Binder design against a bacterial DUF402 domain-containing protein

Target sequence: MTHPIATAADWKNAPLPARHVALKLDFWLDAVDSACVRRGLIPLEMEDKWFLYCAGNTLYLHRSWTGLCIARVHFVPDGEGLRAVSAEVNRDPEQYAGTDDAADVALIEGMVRGLGASQQYRAARLAREHGWLTITPPE

Starting binder sequence: MSKVERREKNIENVLKMLIPALDTVKGKQLSEKEVEKIKKEIEELLKKKEYEKVEEVAKEIEKKVKDDPLIEQNIKQFKIYLELFKMAKEKEAQ

Predicted structure:
Amino acid sequence: MTHPIATAADWKNAPLPARHVALKLDFWLDAVDSACVRRGLIPLEMEDKWFLYCAGNTLYLHRSWTGLCIARVHFVPDGEGLRAVSAEVNRDPEQYAGTDDAADVALIEGMVRGLGASQQYRAARLAREHGWLTITPPE
Amino acid sequence: MSKVERREKNIENVLKMLIPALDTVKGKQLSEKEVEKIKKEIEELLKKKEYEKVEEVAKEIEKKVKDDPLIEQNIKQFKIYLELFKMAKEKEAQ
Repeated sequence: MTHPIATAADWKNAPLPARHVALKLDFWLDAVDSACVRRGLIPLEMEDKWFLYCAGNTLYLHRSWTGLCIARVHFVPDGEGLRAVSAEVNRDPEQYAGTDDAADVALIEGMVRGLGASQQYRAARLAREHGWLTITPPE
Repeated sequence: MSKVERREKNIENVLKMLIPALDTVKGKQLSEKEVEKIKKEIEELLKKKEYEKVEEVAKEIEKKVKDDPLIEQNIKQFKIYLELFKMAKEKEAQ
């Protein structure tokens, strides 16, 4: 079972606020990881803190509980893959406590590079729960 | 690169990111001495490739550190990579 492709319609999502910063990024993703960026990430459980979806060459990062946009990440094609070149990151203290640019760059790169594994893990969880639910599907 | 090698690289990379991320809570939820002890412990376990022992260290971090997105995400990602690594090793052994 494969994780579904996330779109803006799949979860609550608020726009990035006017108070944000632009950060420079410079990391490359091969074709496999670039496909994972296109697929995004849909929350499955309460402990899943992030909703991510891709529109064009931009990946949007939202907190799942509030829908607040924490970042949007811009990619350009580079060979068979994608290169992250910049991001806008939330700096409204009522929405996001982060103020450290380097910590945000690390968070973004880690989340992006981890998408494939997160998708595989959630797909495995969906397959297990779907099989269990087919015995007596709830309403 | 094999699935086992890919997952091992994933674990190494996320742990190398977790180590400096601990500075976000130094002198706050963790003392400076606790941060230095934890960093050294993770570094030593990483050199020995004892990733399951790193998971025990991560559990101790989780008990003390709340509401730090970078630490929370790195630990979650480490646990996911570790699970996928174990699955890949199991298949390779067949």

All structures here are computed, and each mutation's effect is inferred from those predictions rather than measured.

1. Problem: Binder R7, in helix 1, hydrogen-bonds to target Q120, while L70, in helix 4, packs against target A103, A106 and L107. Does R7N+L70I improve predicted complementarity? Solution: No, predicted binding worsens, and no reliable pose emerges. Shortening arginine or changing leucine's branching could be responsible. The starting design remains the running best.

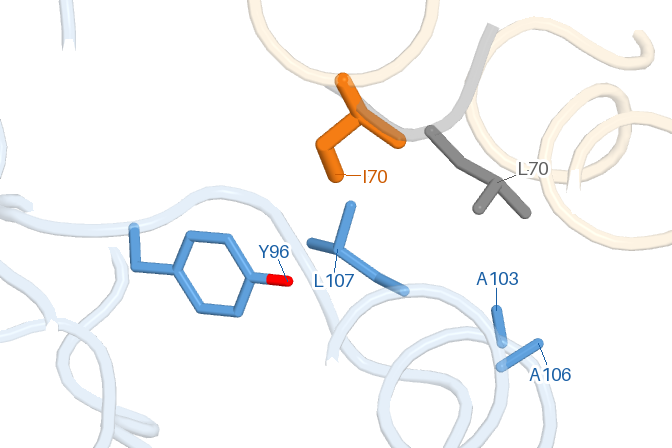
L70I beside target A103, A106 and L107, with the old side chain gray, the new one orange and target residues blue. These views use one predicted model apiece and draw its polar contacts as dashes; a bond that most other predictions lack is treated as absent in the text.

2. Problem: In binder helix 4, Q77 hydrogen-bonds to target S118 and the G114 backbone, and L84 touches target A117. Does the Q77V+L84Y variant hold the target more tightly? Solution: Seemingly not; its predicted grip loosens and its placement is uncertain. Valine may be too short or tyrosine too bulky. Neither is kept.

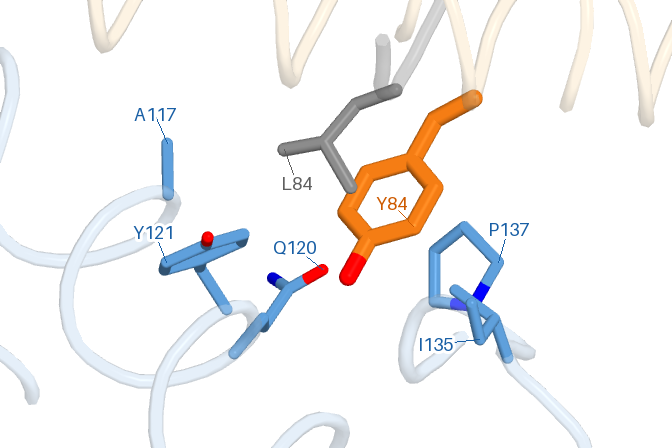
L84Y near target A117, Q120 and Y121.

3. Problem: Binder I80, also in helix 4, rests on target A117 and Y121. If I introduce I80K, does predicted binding go down? Solution: Yes, it drops, leaving no dependable pose. A charge probably suits this methyl group and aromatic ring poorly, so isoleucine stays.

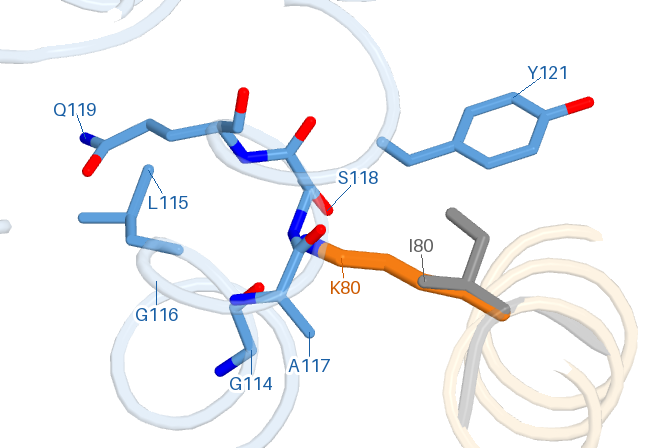
I80K, overlaid on the earlier pose, near target A117, S118 and Y121.

4. Problem: Binder Q77 packs against target G114, besides forming its hydrogen bonds. Does Q77M improve the modelled fit? Solution: Yes, predicted binding improves greatly. M77 gives up the hydrogen bonds but still covers G114, and binder L84 gains contact with target Q120. A long, flexible, nonpolar side chain likely fills the space over glycine without the cost of stripping water from an amide. This becomes the running best.

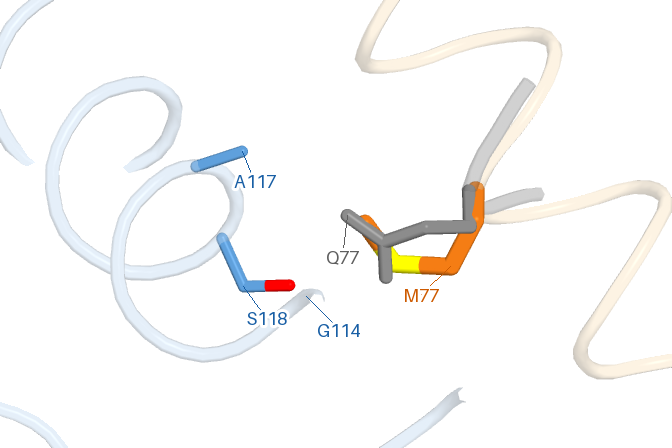
Q77M near target G114, A117 and S118.

5. Problem: Binder Q73, in helix 4, touches target L107 and M111, and I80 now meets target A117, S118 and Y121. Does Q73Y+I80T hold on more tightly? Solution: Seemingly not; the predicted grip loosens sharply, without a trustworthy pose. Tyrosine may crowd the interface, or threonine may offer too little nonpolar surface. Both are dropped.

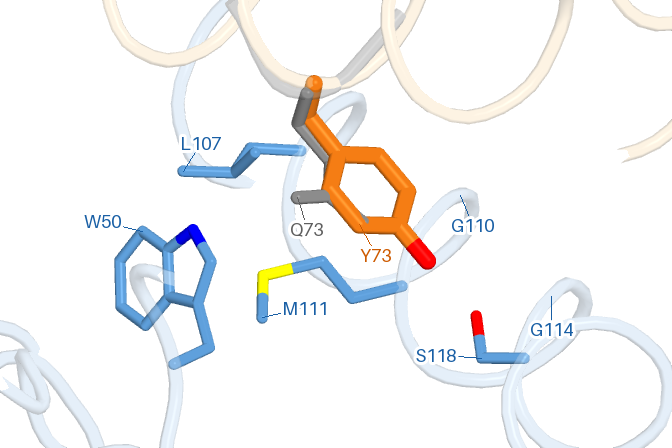
Q73Y near target W50, L107 and M111.

6. Problem: Binder Q73 lies against target L107 and M111, and L84 against target A117, Q120 and Y121. If I introduce Q73L+L84V, does predicted binding fall? Solution: Yes, steeply, and the docking is unresolved. Position 73 may prefer a polar group, or valine may lack leucine's reach. The running best stands.

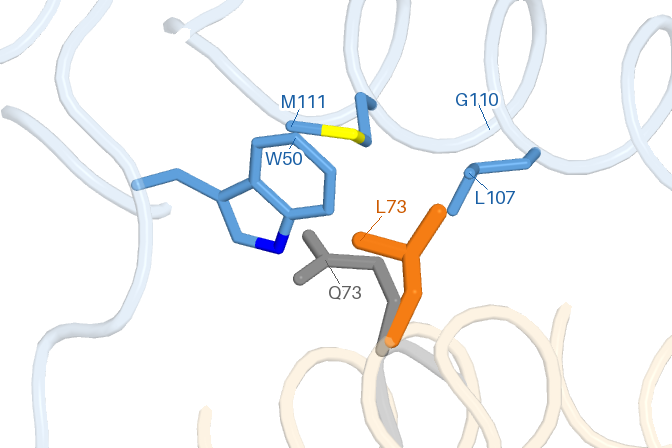
Q73L, overlaid on the earlier pose, near target L107 and M111.

7. Problem: In binder helix 1, K3 has no stable target contact, while R7 hydrogen-bonds to target Q120. Does K3G+R7N improve predicted complementarity? Solution: Yes, predicted binding improves, and this becomes the running best. Neither new residue touches the target consistently, so contacts do not explain the gain. The arginine's bond appears dispensable, which casts suspicion on L70I in variant 1.

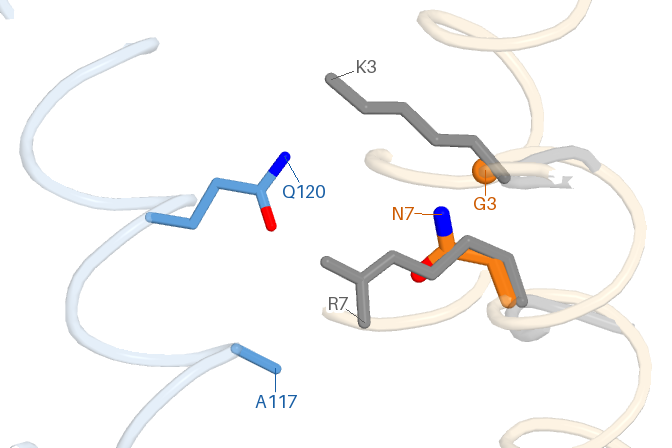
K3G+R7N, shown with target A117 and Q120.

8. Problem: Binder L84 contacts target A117, Q120 and Y121, and M87, a turn further along, contacts target A124. Does L84Y+M87L grip more tightly? Solution: Seemingly not; predicted binding is far weaker, with no clear pose, and both are discarded. L84Y recurs from variant 2, suggesting that its ring fits poorly, though it is not tested alone.

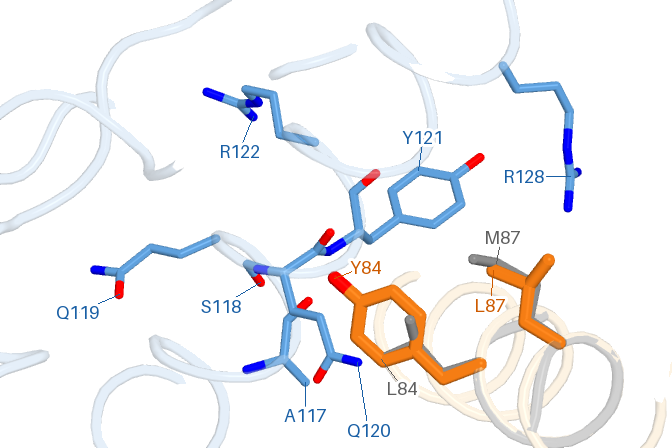
L84Y+M87L, overlaid on the earlier pose, near target A117, Q120 and Y121.

9. Problem: Binder L84 sits among target A117, Q120 and Y121. If I introduce L84E, does predicted binding go down? Solution: Yes, it drops sharply, and the model cannot place the binder reliably. Burying a carboxylate against these uncharged residues is probably costly. Leucine stays.

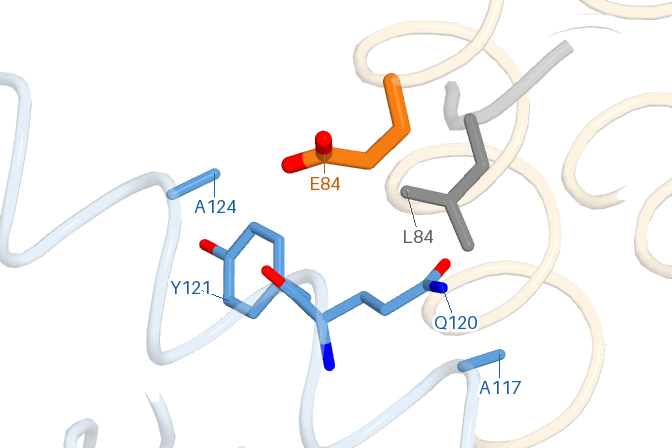
L84E near target A117, Q120 and Y121.

10. Problem: Binder L70 covers target A103, A106 and L107, and M87 touches target A124. Does L70Y+M87F improve the modelled fit? Solution: No, predicted binding worsens greatly. Y70 leaves A106 and hydrogen-bonds to target D104 and the T99 and D100 backbone, while F87 has no lasting contact. Binder P69 gains target Y96, and binder Q73 bonds to target W50. These additions apparently cannot replace the original nonpolar packing, and the variant is set aside.

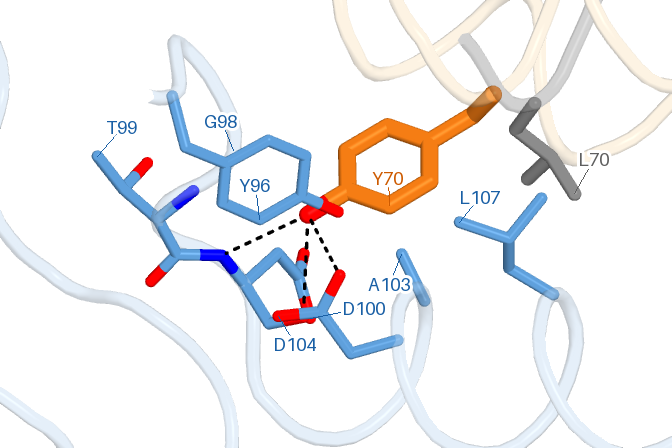
L70Y near target T99, D100, A103, D104 and L107.

11. Problem: Binder L70 nestles against target A103, A106 and L107. Does L70A hold the target more tightly? Solution: Seemingly not; its predicted grip loosens greatly and its pose becomes doubtful. A methyl group probably cannot fill this hydrophobic patch, so leucine is retained.

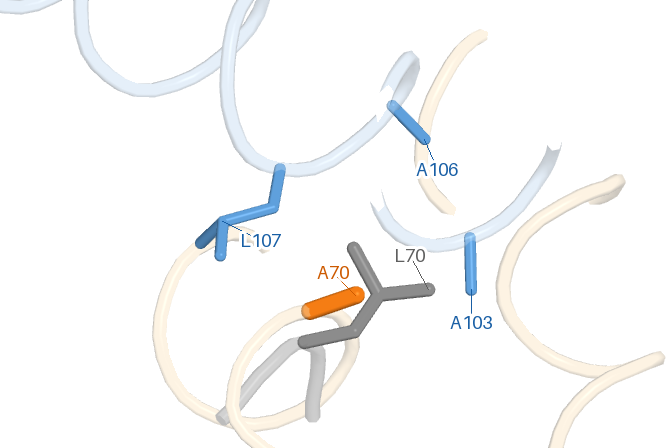
L70A near target A103, A106 and L107.

12. Problem: Binder I80 packs against target A117 and Y121, while Q94, at the binder's tail, has no regular contact. If I introduce I80L+Q94L, does predicted binding fall? Solution: Yes, by a lot. L80 keeps those partners and L94 finds none, so contacts leave the loss unexplained. Isoleucine's shape may matter, or an exposed leucine may be unfavorable. Neither is kept.

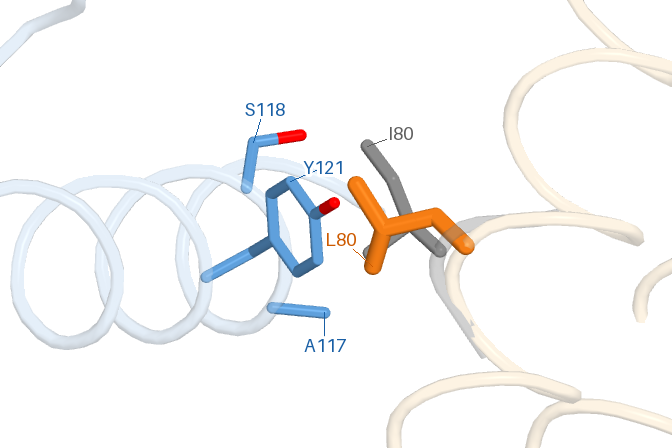
I80L near target A117, S118 and Y121.

13. Problem: Binder Y81, in helix 4, leans on target A117, and Q94 has no steady partner. Does Y81W+Q94Y improve predicted complementarity? Solution: No, predicted binding is much worse, with no convincing pose. Tryptophan's bulk is the likelier cause, given its place at the interface. The running best is unchanged.

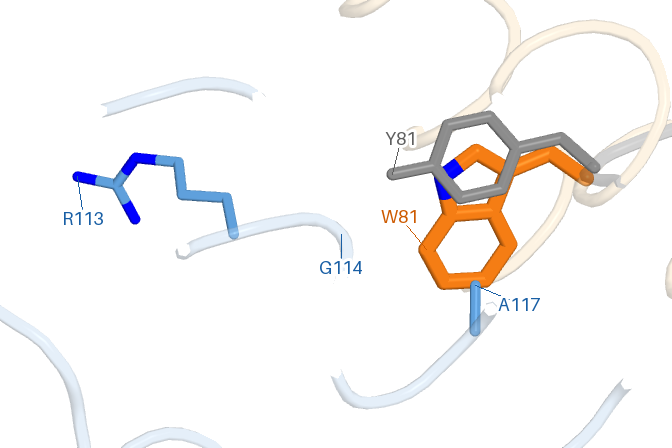
Y81W near target R113, G114 and A117.

14. Problem: Binder P69, early in helix 4, only grazes target Y96 and L107, while Q73 contacts target L107 and M111. Does P69A+Q73N hold on more tightly? Solution: Seemingly yes; predicted binding improves. A69 and N73 both pack against L107, and the M111 contact disappears. Alanine and the shorter amide may let the helix settle more comfortably, though their contributions cannot be separated. This becomes the running best.

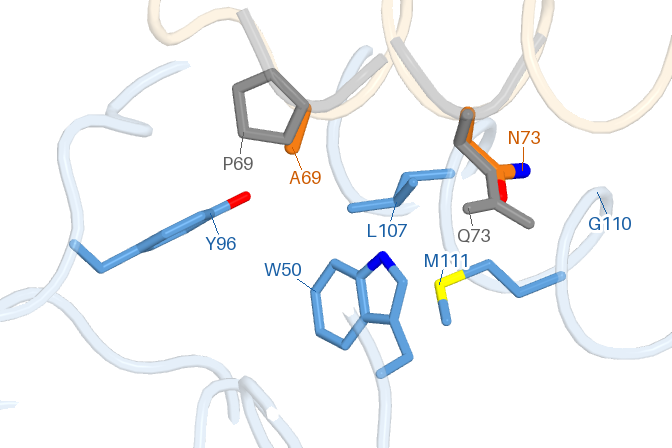
P69A+Q73N near target Y96, L107 and M111.

15. Problem: Binder N73 touches target L107, and Y81 touches target A117. If I introduce N73D+Y81D, does predicted binding go down? Solution: Yes, it plunges, and no reliable arrangement is found. Each mutation puts a charge beside a nonpolar partner, so either could be responsible. Both are dropped.

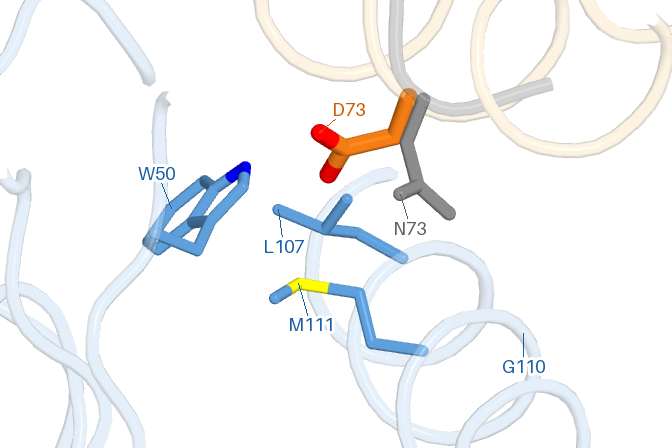
N73D, overlaid on the earlier pose, near target L107 and M111.

16. Problem: Binder L70 spans target A103, A106 and L107, while Y81 meets target A117. Does L70V+Y81H improve the modelled fit? Solution: No, predicted binding worsens greatly and the pose is uncertain. Valine may underfill the patch, as alanine seems to, and histidine offers a smaller, more polar ring. The running best stands.

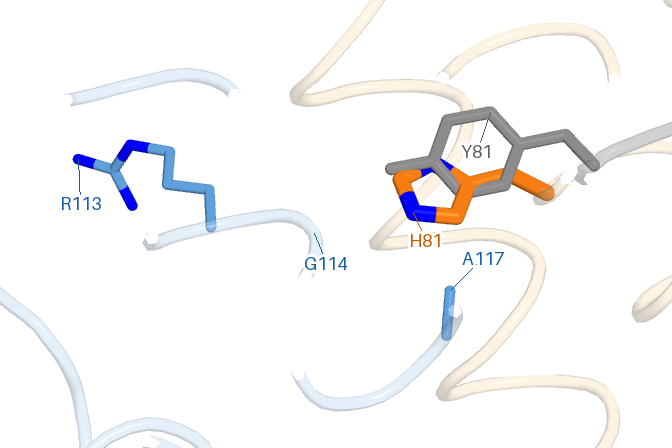
Y81H near target R113, G114 and A117.

17. Problem: Binder L84 packs against target A117, Q120 and Y121. Does L84G grip more tightly? Solution: Seemingly not; the predicted hold is far looser. G84 makes no persistent contact, so the loss probably reflects missing packing, perhaps with a less stable helix. Leucine remains.

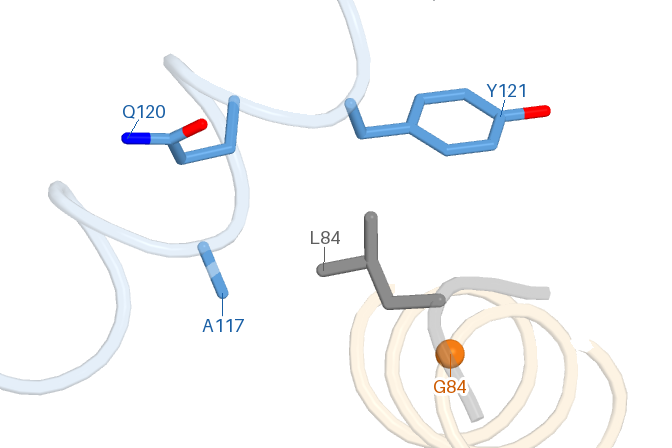
L84G near target A117, Q120 and Y121.

18. Problem: Binder D67, in a loop, just brushes target A97, and Y81 rests on target A117. If I introduce D67N+Y81W, does predicted binding fall? Solution: Yes, sharply, and the variant is discarded. N67 loses its faint contact while W81 still meets A117, so contacts explain little. Y81W is shared with variant 13, hinting that the larger ring is unfavorable.

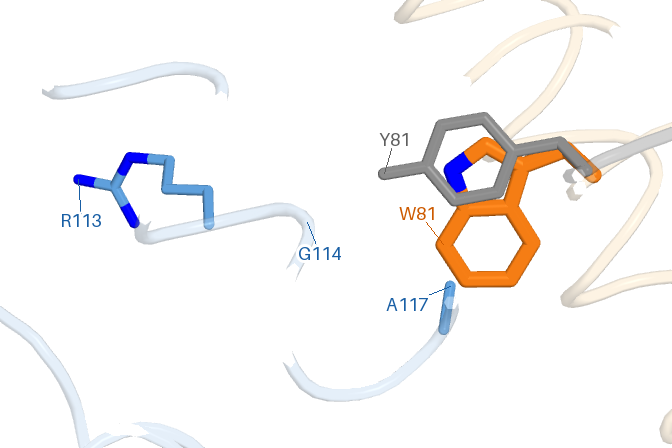
Y81W beside target R113, G114 and A117.

19. Problem: Binder E72, in helix 4, skims target R63, and I80 contacts target A117, S118 and Y121. Does E72K+I80V improve predicted complementarity? Solution: No, predicted binding worsens greatly, without a dependable pose. Lysine may repel R63, or valine may leave a gap. Neither is carried forward.

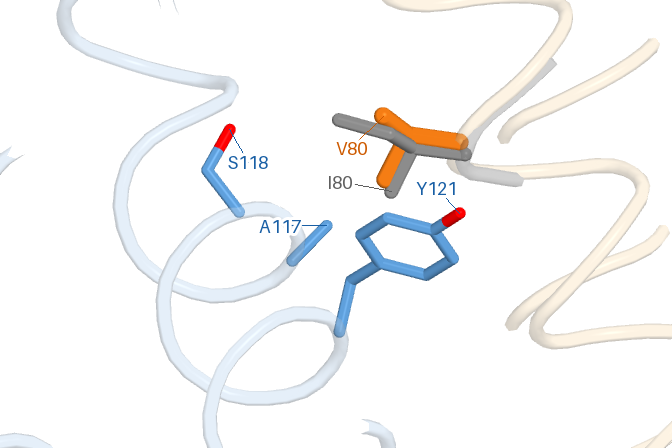
I80V near target A117, S118 and Y121.

The best design overall is variant 14, carrying K3G+R7N+P69A+Q73N+Q77M. It has a confidently modelled interface and is predicted to bind far better than the start.

Final binder sequence: MSGVERNEKNIENVLKMLIPALDTVKGKQLSEKEVEKIKKEIEELLKKKEYEKVEEVAKEIEKKVKDDALIENNIKMFKIYLELFKMAKEKEAQ

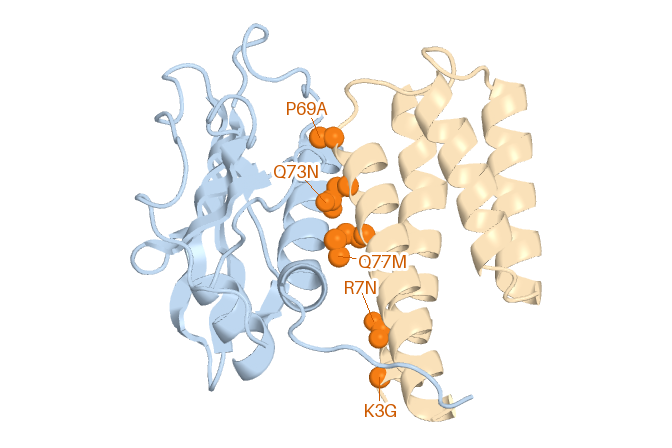
The final complex, with the target pale blue, the binder pale orange and side chains that differ from the start as orange spheres.

The predictions favor a largely nonpolar face of binder helix 4 laid along the target's helical surface from A103 to A124. At one end, binder L70 covers target A103, A106 and L107, with small A69 and neutral N73 also against L107. In the middle, flexible methionine at binder position 77 covers target G114, the largest predicted gain. Further along, binder I80, Y81 and L84 surround target A117, with I80, E83 and L84 meeting target Y121 and M87 reaching target A124.

The models favor keeping leucine at binder positions 70 and 84, isoleucine at 80 and tyrosine at 81. They most clearly disfavor charge at 80 or 84 and truncation at 70 or 84. Larger rings at 70, 73, 81, 84 or 87, and even conservative swaps at 70 or 80, also fare poorly, though only in paired mutations. Close nonpolar fit appears to matter more here than extra hydrogen bonds.